# Fitting a nanobody to a ribbon-helix-helix antitoxin

The target is a Bacteroidaceae ribbon-helix-helix domain protein, the antitoxin component of a toxin-antitoxin system. The site is a helical face with neighbouring strands and a loop.

Target sequence: MAKIIEYKTLKKRIVRAISKGNHSTKYIIEAVECELQYRDFCRAIAELQCEGIVSYSDELEGYYLTK

Starting nanobody: DVQLQESGGGLVQAGGSLRLSCAASGSISSFNLLGWWRQAPGKEREFVARIFRDGDTKLADSVKGRFTISIDSAENTLALQMNRLKPEDTAVYYCFAIRRNLYWGQGTQVTVSS

A model of the two together, with the target as the first chain:
Amino acid sequence: MAKIIEYKTLKKRIVRAISKGNHSTKYIIEAVECELQYRDFCRAIAELQCEGIVSYSDELEGYYLTK
Amino acid sequence: DVQLQESGGGLVQAGGSLRLSCAASGSISSFNLLGWWRQAPGKEREFVARIFRDGDTKLADSVKGRFTISIDSAENTLALQMNRLKPEDTAVYYCFAIRRNLYWGQGTQVTVSS
């Protein structure tokens, strides 16, 4: 069955998914295949924002790479 | 919508201590991650420390062993305990918090004299 993605790898996959045009929570989770790790996803996306790598846009309703 | 208010800044001699606090307008437990950044004159903002709601912390290498970040649920505040302060710690310190968006406080000045 689906393997648990190691947290460091999960963060990298989230960034990659966003860079490929997946911006909503749903599309990012599907692209990364982390449906069973929703808590880890929430933690990772918050940490990526803290690190200045990812931002959430209310206007576009999604996550984008911070330029 | 979200309001963050820093307090506790001031002037202190090198080697001294200060405790910063950050109050949130809503429940602090509604945020997944909170923390502190700082900015010295003429420099870019620098990460200082962050804490997840579950208590997991990370500190910048430059402050490890001297600073401690914590959440006081009873007071509904985020705190930064700063010990063994150095002149290079002089900066405006900003509280931040993350739900979906990142929210910033207005900043509090910390000045460490030699």
């Amino acid at each position: 069955m689906a393997k648990i993605i190691e947290y460091k790898t999960l963060k990298k996959r989230i960034v990659r998914a966003i860079s490929k045009g997946n911006h909503s929570t749903k599309y990012i989770i599907e692209a990364v295949e982390c449906e069973l790790q929703y808590r880890d996803f929430c933690r990772a996306i918050a940490e990526l924002q803290c690190e200045g790598i990812v931002s959430y846009s209310d206007e576009l309703e999604g996550y984008y790479l911070t330029k | 919508d979200v309001q963050l208010q820093e307090s506790g800044g001031g002037l202190v001699q090198a080697g001294g201590s200060l405790r910063l606090s950050c109050a949130a307008s809503g429940s602090i437990s509604s945020f997944n991650l909170l923390g502190w950044w700082r900015q010295a004159p003429g420099k870019e903002r620098e990460f200082v420390a962050r804490i997840f709601r579950d208590g997991d912390t990370k500190l910048a290498d430059s402050v490890k062993g001297r600073f401690t970040i914590s959440i006081d649920s009873a007071e509904n505040t985020l705190a930064l305990q700063m010990n063994r302060l150095k002149p290079e710690d002089t900066a405006v310190y900003y509280c931040f918090a993350i739900r979906r968006n990142l929210y910033w406080g207005q900043g509090t000045q910390v000045t460490v004299s030699s």

On the target, the helical face presents Arg39, Cys42, Arg43, Ala46, Glu47, Gln49 and Cys50. Tyr56 and Tyr63 lie in strands, and Asp58 in the loop. Numbering is sequential along each chain, not an antibody scheme.

All structures and binding outcomes here are predicted, and none is measured. Each step alters the nanobody's parent sequence, the best design so far, and is compared with it.

## Step 1

Leu33→Gln, Ile98→Asn and Asn101→His together rank worse. In the parent, Leu33 (CDR1) and Ile98 (CDR3) both cover target Ala46 and Cys50, while Asn101 (CDR3) hydrogen-bonds to target Asp58. The variant cannot be placed reliably. Polar amides may suit that small nonpolar patch poorly, but no single substitution can be blamed.

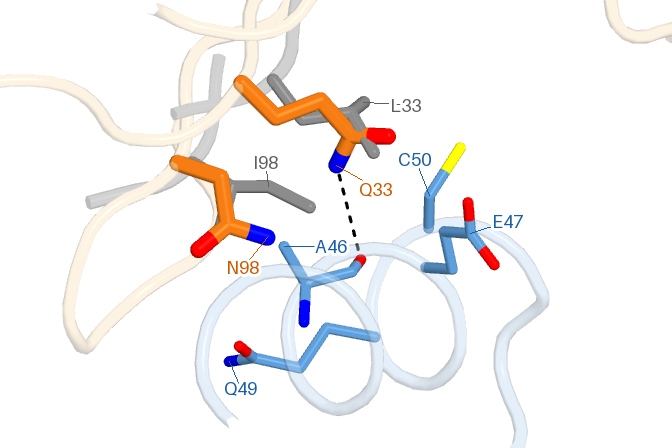
Leu33→Gln and Ile98→Asn near target Ala46, Glu47, Gln49 and Cys50, with old side chains gray, new ones orange and target residues blue. Dashes in these pictures mark polar contacts in a single prediction; some don't hold up in repeat predictions, and the text doesn't count them.

## Step 2

With Ile98→Val and Asn101→Arg, predicted binding is improved, and both enter the parent sequence. The shorter valine keeps target Ala46 but withdraws from Gln49 and Cys50, and binder Leu102 now meets Cys50. Arg101 lies against target Tyr56 and turns the hydrogen bond with Asp58 into a salt bridge. Either better fit or charge pairing could be responsible.

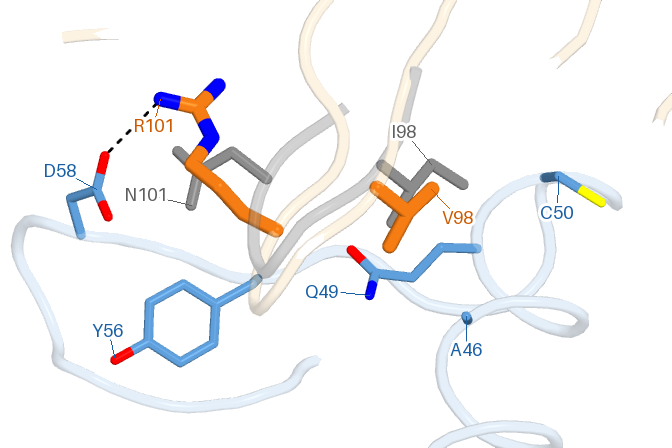
Asn101→Arg and Ile98→Val beside target Ala46, Gln49, Cys50, Tyr56 and Asp58.

## Step 3

Phe52→Tyr, in CDR2, is predicted to be harmless, though no gain, so the parent stands. The ring still rests on target Arg43 and Glu47, and its hydroxyl allows a hydrogen bond to Glu47. Binder Arg50, however, switches its salt bridge from target Glu47 to Glu51, and contacts from binder Trp37 and Leu102 are lost, perhaps cancelling the benefit.

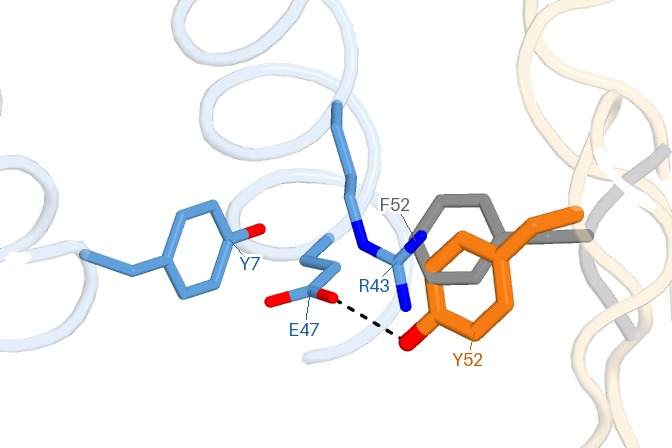
Phe52→Tyr beside target Tyr7, Arg43 and Glu47.

## Step 4

Leu33→Phe, Asp54→Ala and Arg101→Ile rank far worse, leaving no dependable pose. The parent's Asp54 (CDR2) and Arg101 pair with target Arg43 and Asp58 respectively, which uncharged replacements cannot do. Phenylalanine may also crowd target Ala46 and Cys50.

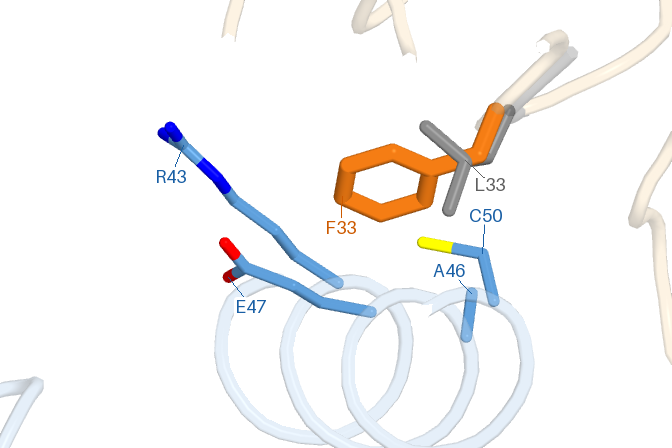
Leu33→Phe near target Arg43, Ala46, Glu47 and Cys50.

## Step 5

Leu33→Tyr with Phe52→Met underperforms greatly in silico, and the binder's position becomes uncertain. A bulky ring replaces the leucine over target Ala46 and Cys50, while a flexible chain replaces the ring over Arg43 and Glu47. Either could spoil the fit.

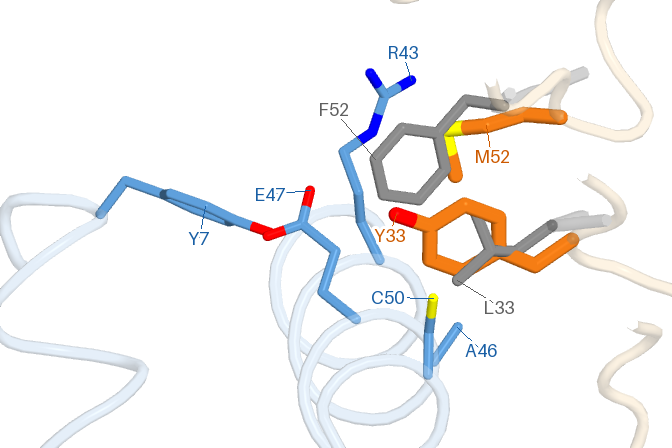
Leu33→Tyr and Phe52→Met near target Tyr7, Arg43, Ala46, Glu47 and Cys50.

## Step 6

Phe96→Asn, at the base of CDR3, is predicted to be helpful and is carried forward. Phenylalanine pressed against target Cys50, whereas asparagine only grazes it. Binder Leu33 gains contact with target Glu47, but hydrogen bonds from binder Trp37 and Arg100 to the target disappear. The contacts do not readily explain the gain; removing bulk may let the surfaces settle together.

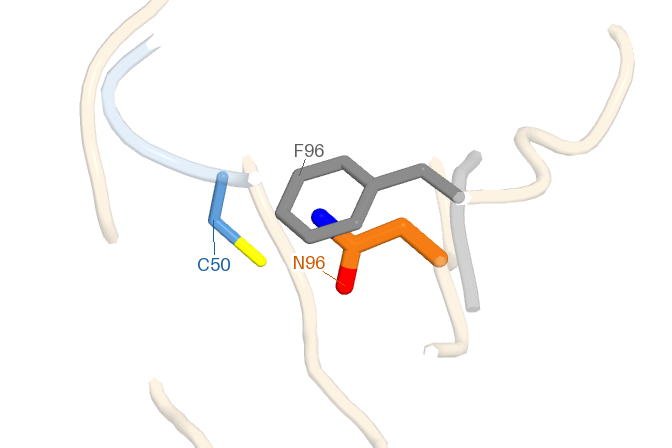
Phe96→Asn beside target Cys50.

## Step 7

Predicted binding is sharply reduced by Phe52→Asp and Asp54→Glu. Asp52 forms a salt bridge with target Arg43 but abandons Glu47. Position 54, which bridged target Arg39 and Arg43, keeps only Arg39. Binder Arg50 also ends up near the like-charged target Arg43. A new salt bridge apparently cannot offset the lost ring and this rearrangement.

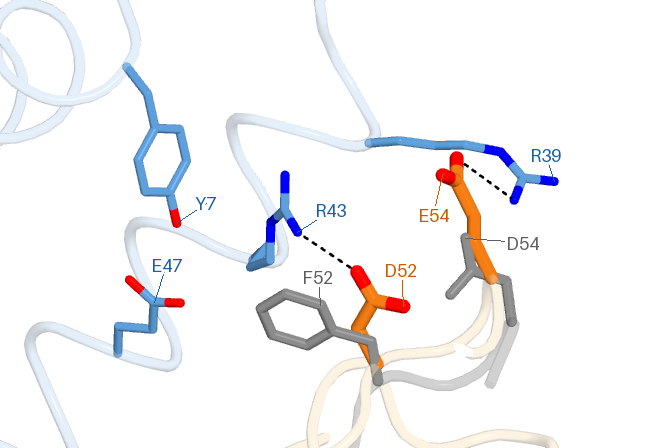
Phe52→Asp and Asp54→Glu beside target Tyr7, Arg39, Arg43 and Glu47.

## Step 8

Leu33→Ile alone ranks far worse and yields no trustworthy complex. Leucine nestles against target Ala46, Glu47 and Cys50. Isoleucine has the same size and similar hydrophobicity but branches nearer the backbone, so shape probably matters here, either at the interface or in supporting CDR1.

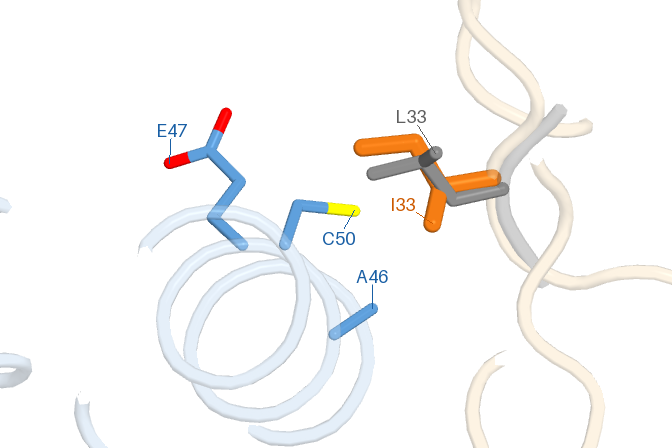
Leu33→Ile near target Ala46, Glu47 and Cys50.

## Step 9

Arg100→Tyr and Arg101→Ser, both in CDR3, are predicted to be very harmful. Tyr100 preserves the backbone hydrogen bond to target Gln49 and the packing on Tyr56, but loses arginine's hydrogen bond to that tyrosine. Ser101 hydrogen-bonds to target Asp58 but gives up Tyr56. Losing long, positive side chains near an acidic loop may be the cost.

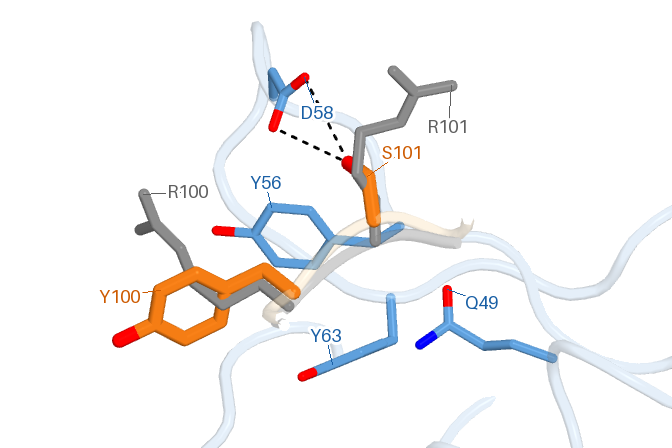
Arg100→Tyr and Arg101→Ser beside target Gln49, Tyr56, Asp58 and Tyr63.

## Step 10

The combination of Phe52→Tyr, Asp56→Leu and Arg101→Ser ranks worse. Tyr52 again hydrogen-bonds to target Glu47. Leucine, however, forfeits the salt bridge from binder Asp56 (CDR2) to target Arg43, and Ser101 merely brushes target Gln49, Tyr56 and Asp58. Since Tyr52 was tolerated earlier, the lost charges are the likelier cause.

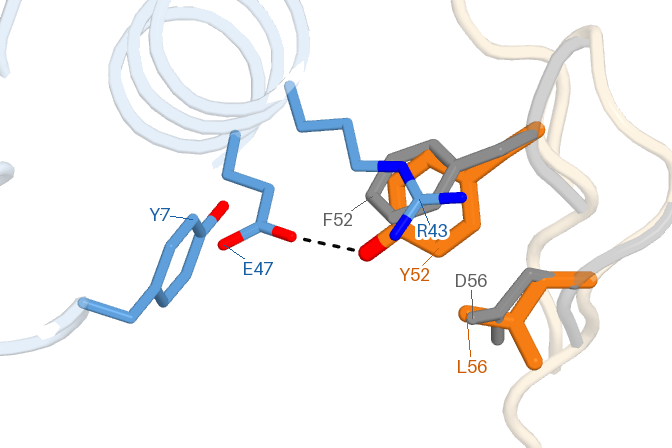
Phe52→Tyr and Asp56→Leu beside target Tyr7, Arg43 and Glu47.

## Step 11

Phe52→Tyr, Asp54→Glu and Arg100→Lys outperform the parent in silico, and all are kept. Tyr52 lies on target Arg43 and hydrogen-bonds to Glu47. The longer Glu54 packs on target Arg39 and now bridges only Arg43. Lys100 retains the contacts with target Gln49 and Tyr56, except the hydrogen bond to Tyr56. Binder Arg50 gains packing on target Glu47, while binder Leu33 loses Glu47 and Cys50. Ring and charges are conserved, so the gain may reflect a subtle refitting that cannot be credited to one substitution.

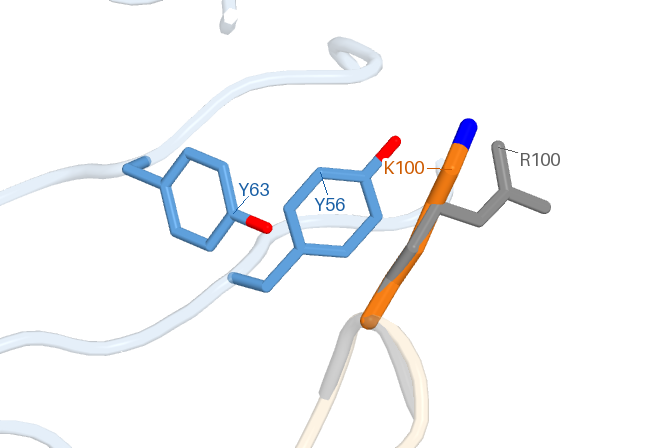
Arg100→Lys beside target Tyr56 and Tyr63.

## Step 12

Val98→Ser greatly reduces predicted binding. Serine still touches target Ala46 and adds a hydrogen bond to Gln49, but binder Leu102 loses its backbone hydrogen bond to the same glutamine. The new bond may thus be only an exchange, paid for with nonpolar cover over the alanine.

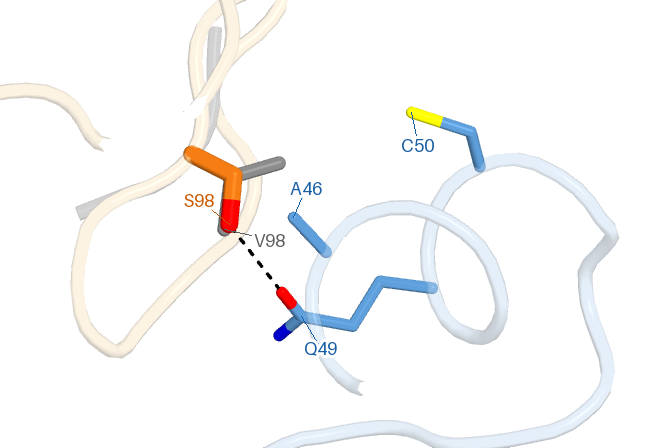
Val98→Ser beside target Ala46, Gln49 and Cys50.

## Step 13

Tyr52→Glu ranks far worse. Glutamate forms salt bridges with target Arg39 and Arg43, but the ring's packing and its hydrogen bond to Glu47 vanish, and binder Glu54 loses Arg43. As in step 7, an acid here seems to compete with its neighbour while leaving the ring's job undone.

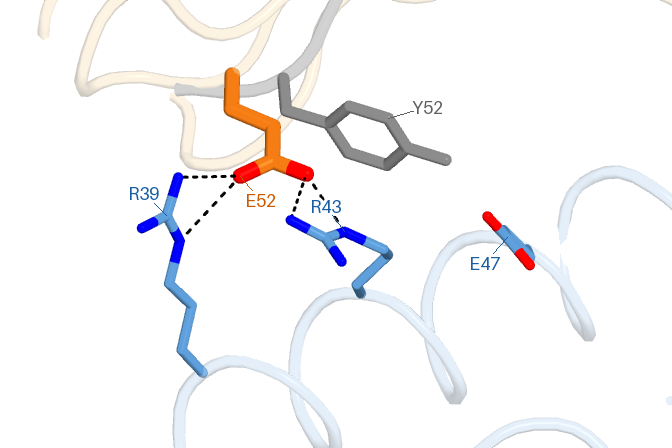
Tyr52→Glu beside target Arg39, Arg43 and Glu47.

## Step 14

Leu33→Asn with Tyr52→Phe is predicted to be severely harmful, and no convincing pose emerges. Phenylalanine cannot hydrogen-bond to target Glu47, but it served in earlier parents. Suspicion therefore falls more on the polar asparagine replacing leucine over target Ala46.

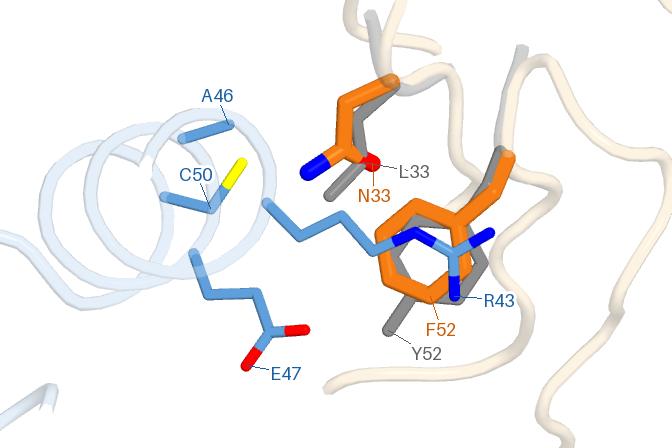
Leu33→Asn and Tyr52→Phe, laid onto the parent's pose, near target Arg43, Ala46, Glu47 and Cys50.

## Step 15

Glu54→Asp, Lys100→Arg and Leu102→Glu underperform by a wide margin in silico. Asp54 bridges target Arg39 and Arg43, and Arg100 makes the same contacts as lysine. Glu102, in CDR3, still touches target Gln49 but loses the backbone hydrogen bond to it and the packing on Cys50. Charge may suit that spot poorly, although the two reversions could also contribute.

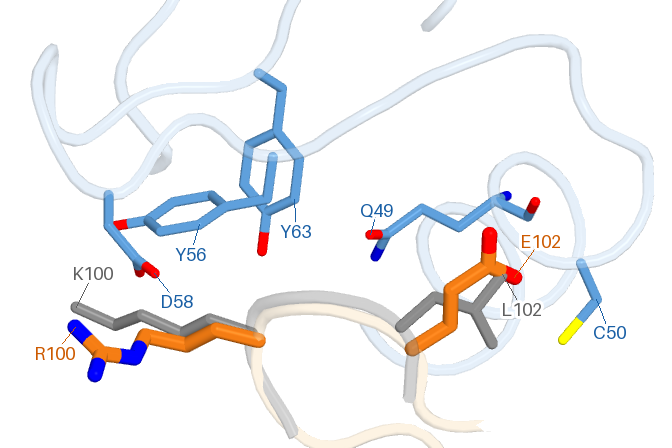
Lys100→Arg and Leu102→Glu beside target Gln49, Cys50, Tyr56, Asp58 and Tyr63.

## Step 16

Restoring two starting residues, Glu54→Asp and Val98→Ile, ranks far worse. Asp54 pairs with target Arg39 and Arg43, and Ile98 still meets Ala46, yet binder Leu102 loses hold of target Gln49. The larger isoleucine may displace it, or the shorter acid may shift the whole binder.

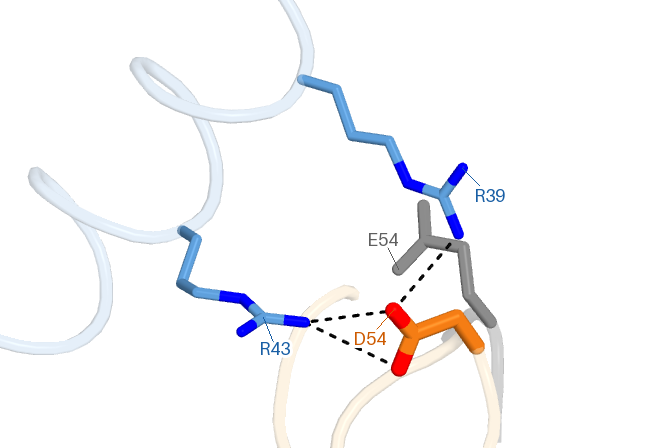
Glu54→Asp beside target Arg39 and Arg43.

## Step 17

Asn32→Ala, Leu33→Val and Val98→Leu leave predicted binding much reduced and the pose unresolved. Binder Asn32 (CDR1) only skims target Cys42, whereas Leu33 and Val98 both sit on Ala46. Shrinking one and enlarging the other does not appear to preserve the fit, though the individual effects are unknown.

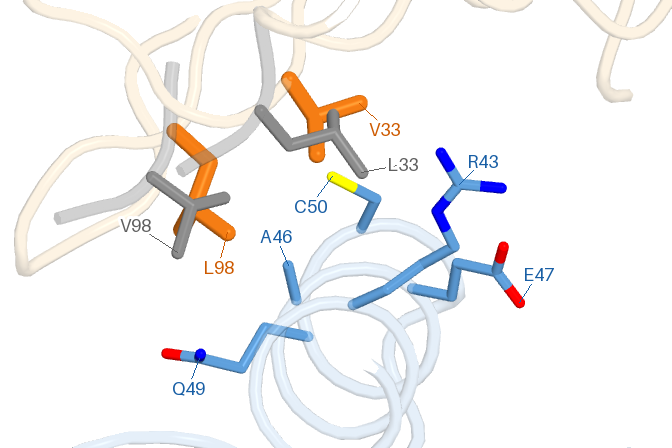
Val98→Leu and Leu33→Val near target Arg43, Ala46, Glu47, Gln49 and Cys50.

## The resulting design

The best design comes from step 11. It carries Phe52→Tyr, Asp54→Glu, Phe96→Asn, Ile98→Val, Arg100→Lys and Asn101→Arg, ranks far better than the start and has a confidently predicted interface.

Final sequence: DVQLQESGGGLVQAGGSLRLSCAASGSISSFNLLGWWRQAPGKEREFVARIYREGDTKLADSVKGRFTISIDSAENTLALQMNRLKPEDTAVYYCNAVRKRLYWGQGTQVTVSS

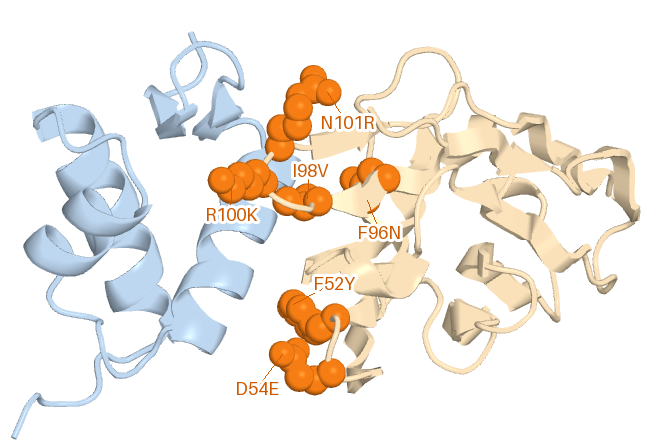
The final complex, with the target pale blue, the binder pale orange and side chains that differ from the start as orange spheres.

## What this target wants from a binder

At the centre, the predictions favor closely fitted nonpolar side chains: binder Leu33 and Val98 over target Ala46, and binder Leu102 and framework Trp37 against target Cys50. At binder position 96, asparagine is preferred to phenylalanine.

Around this core they favor complementary charge. Binder Glu54 and Asp56 pair with target Arg43, and binder Arg50 with target Glu47, while an aromatic ring at binder position 52 spans both target residues. Binder Lys100 and Arg101 lie on target Tyr56, with the arginine reaching Asp58. The backbones of binder Lys100 and Leu102 hydrogen-bond to target Gln49.

The predictions argue against replacing Leu33, even with its isomer, and against an acid at binder position 52 or serine at 98. Less certainly, they discourage removing the peripheral charges or putting an acid at 102. An added salt bridge or hydrogen bond is not expected to help when it costs packing or takes a neighbour's partner.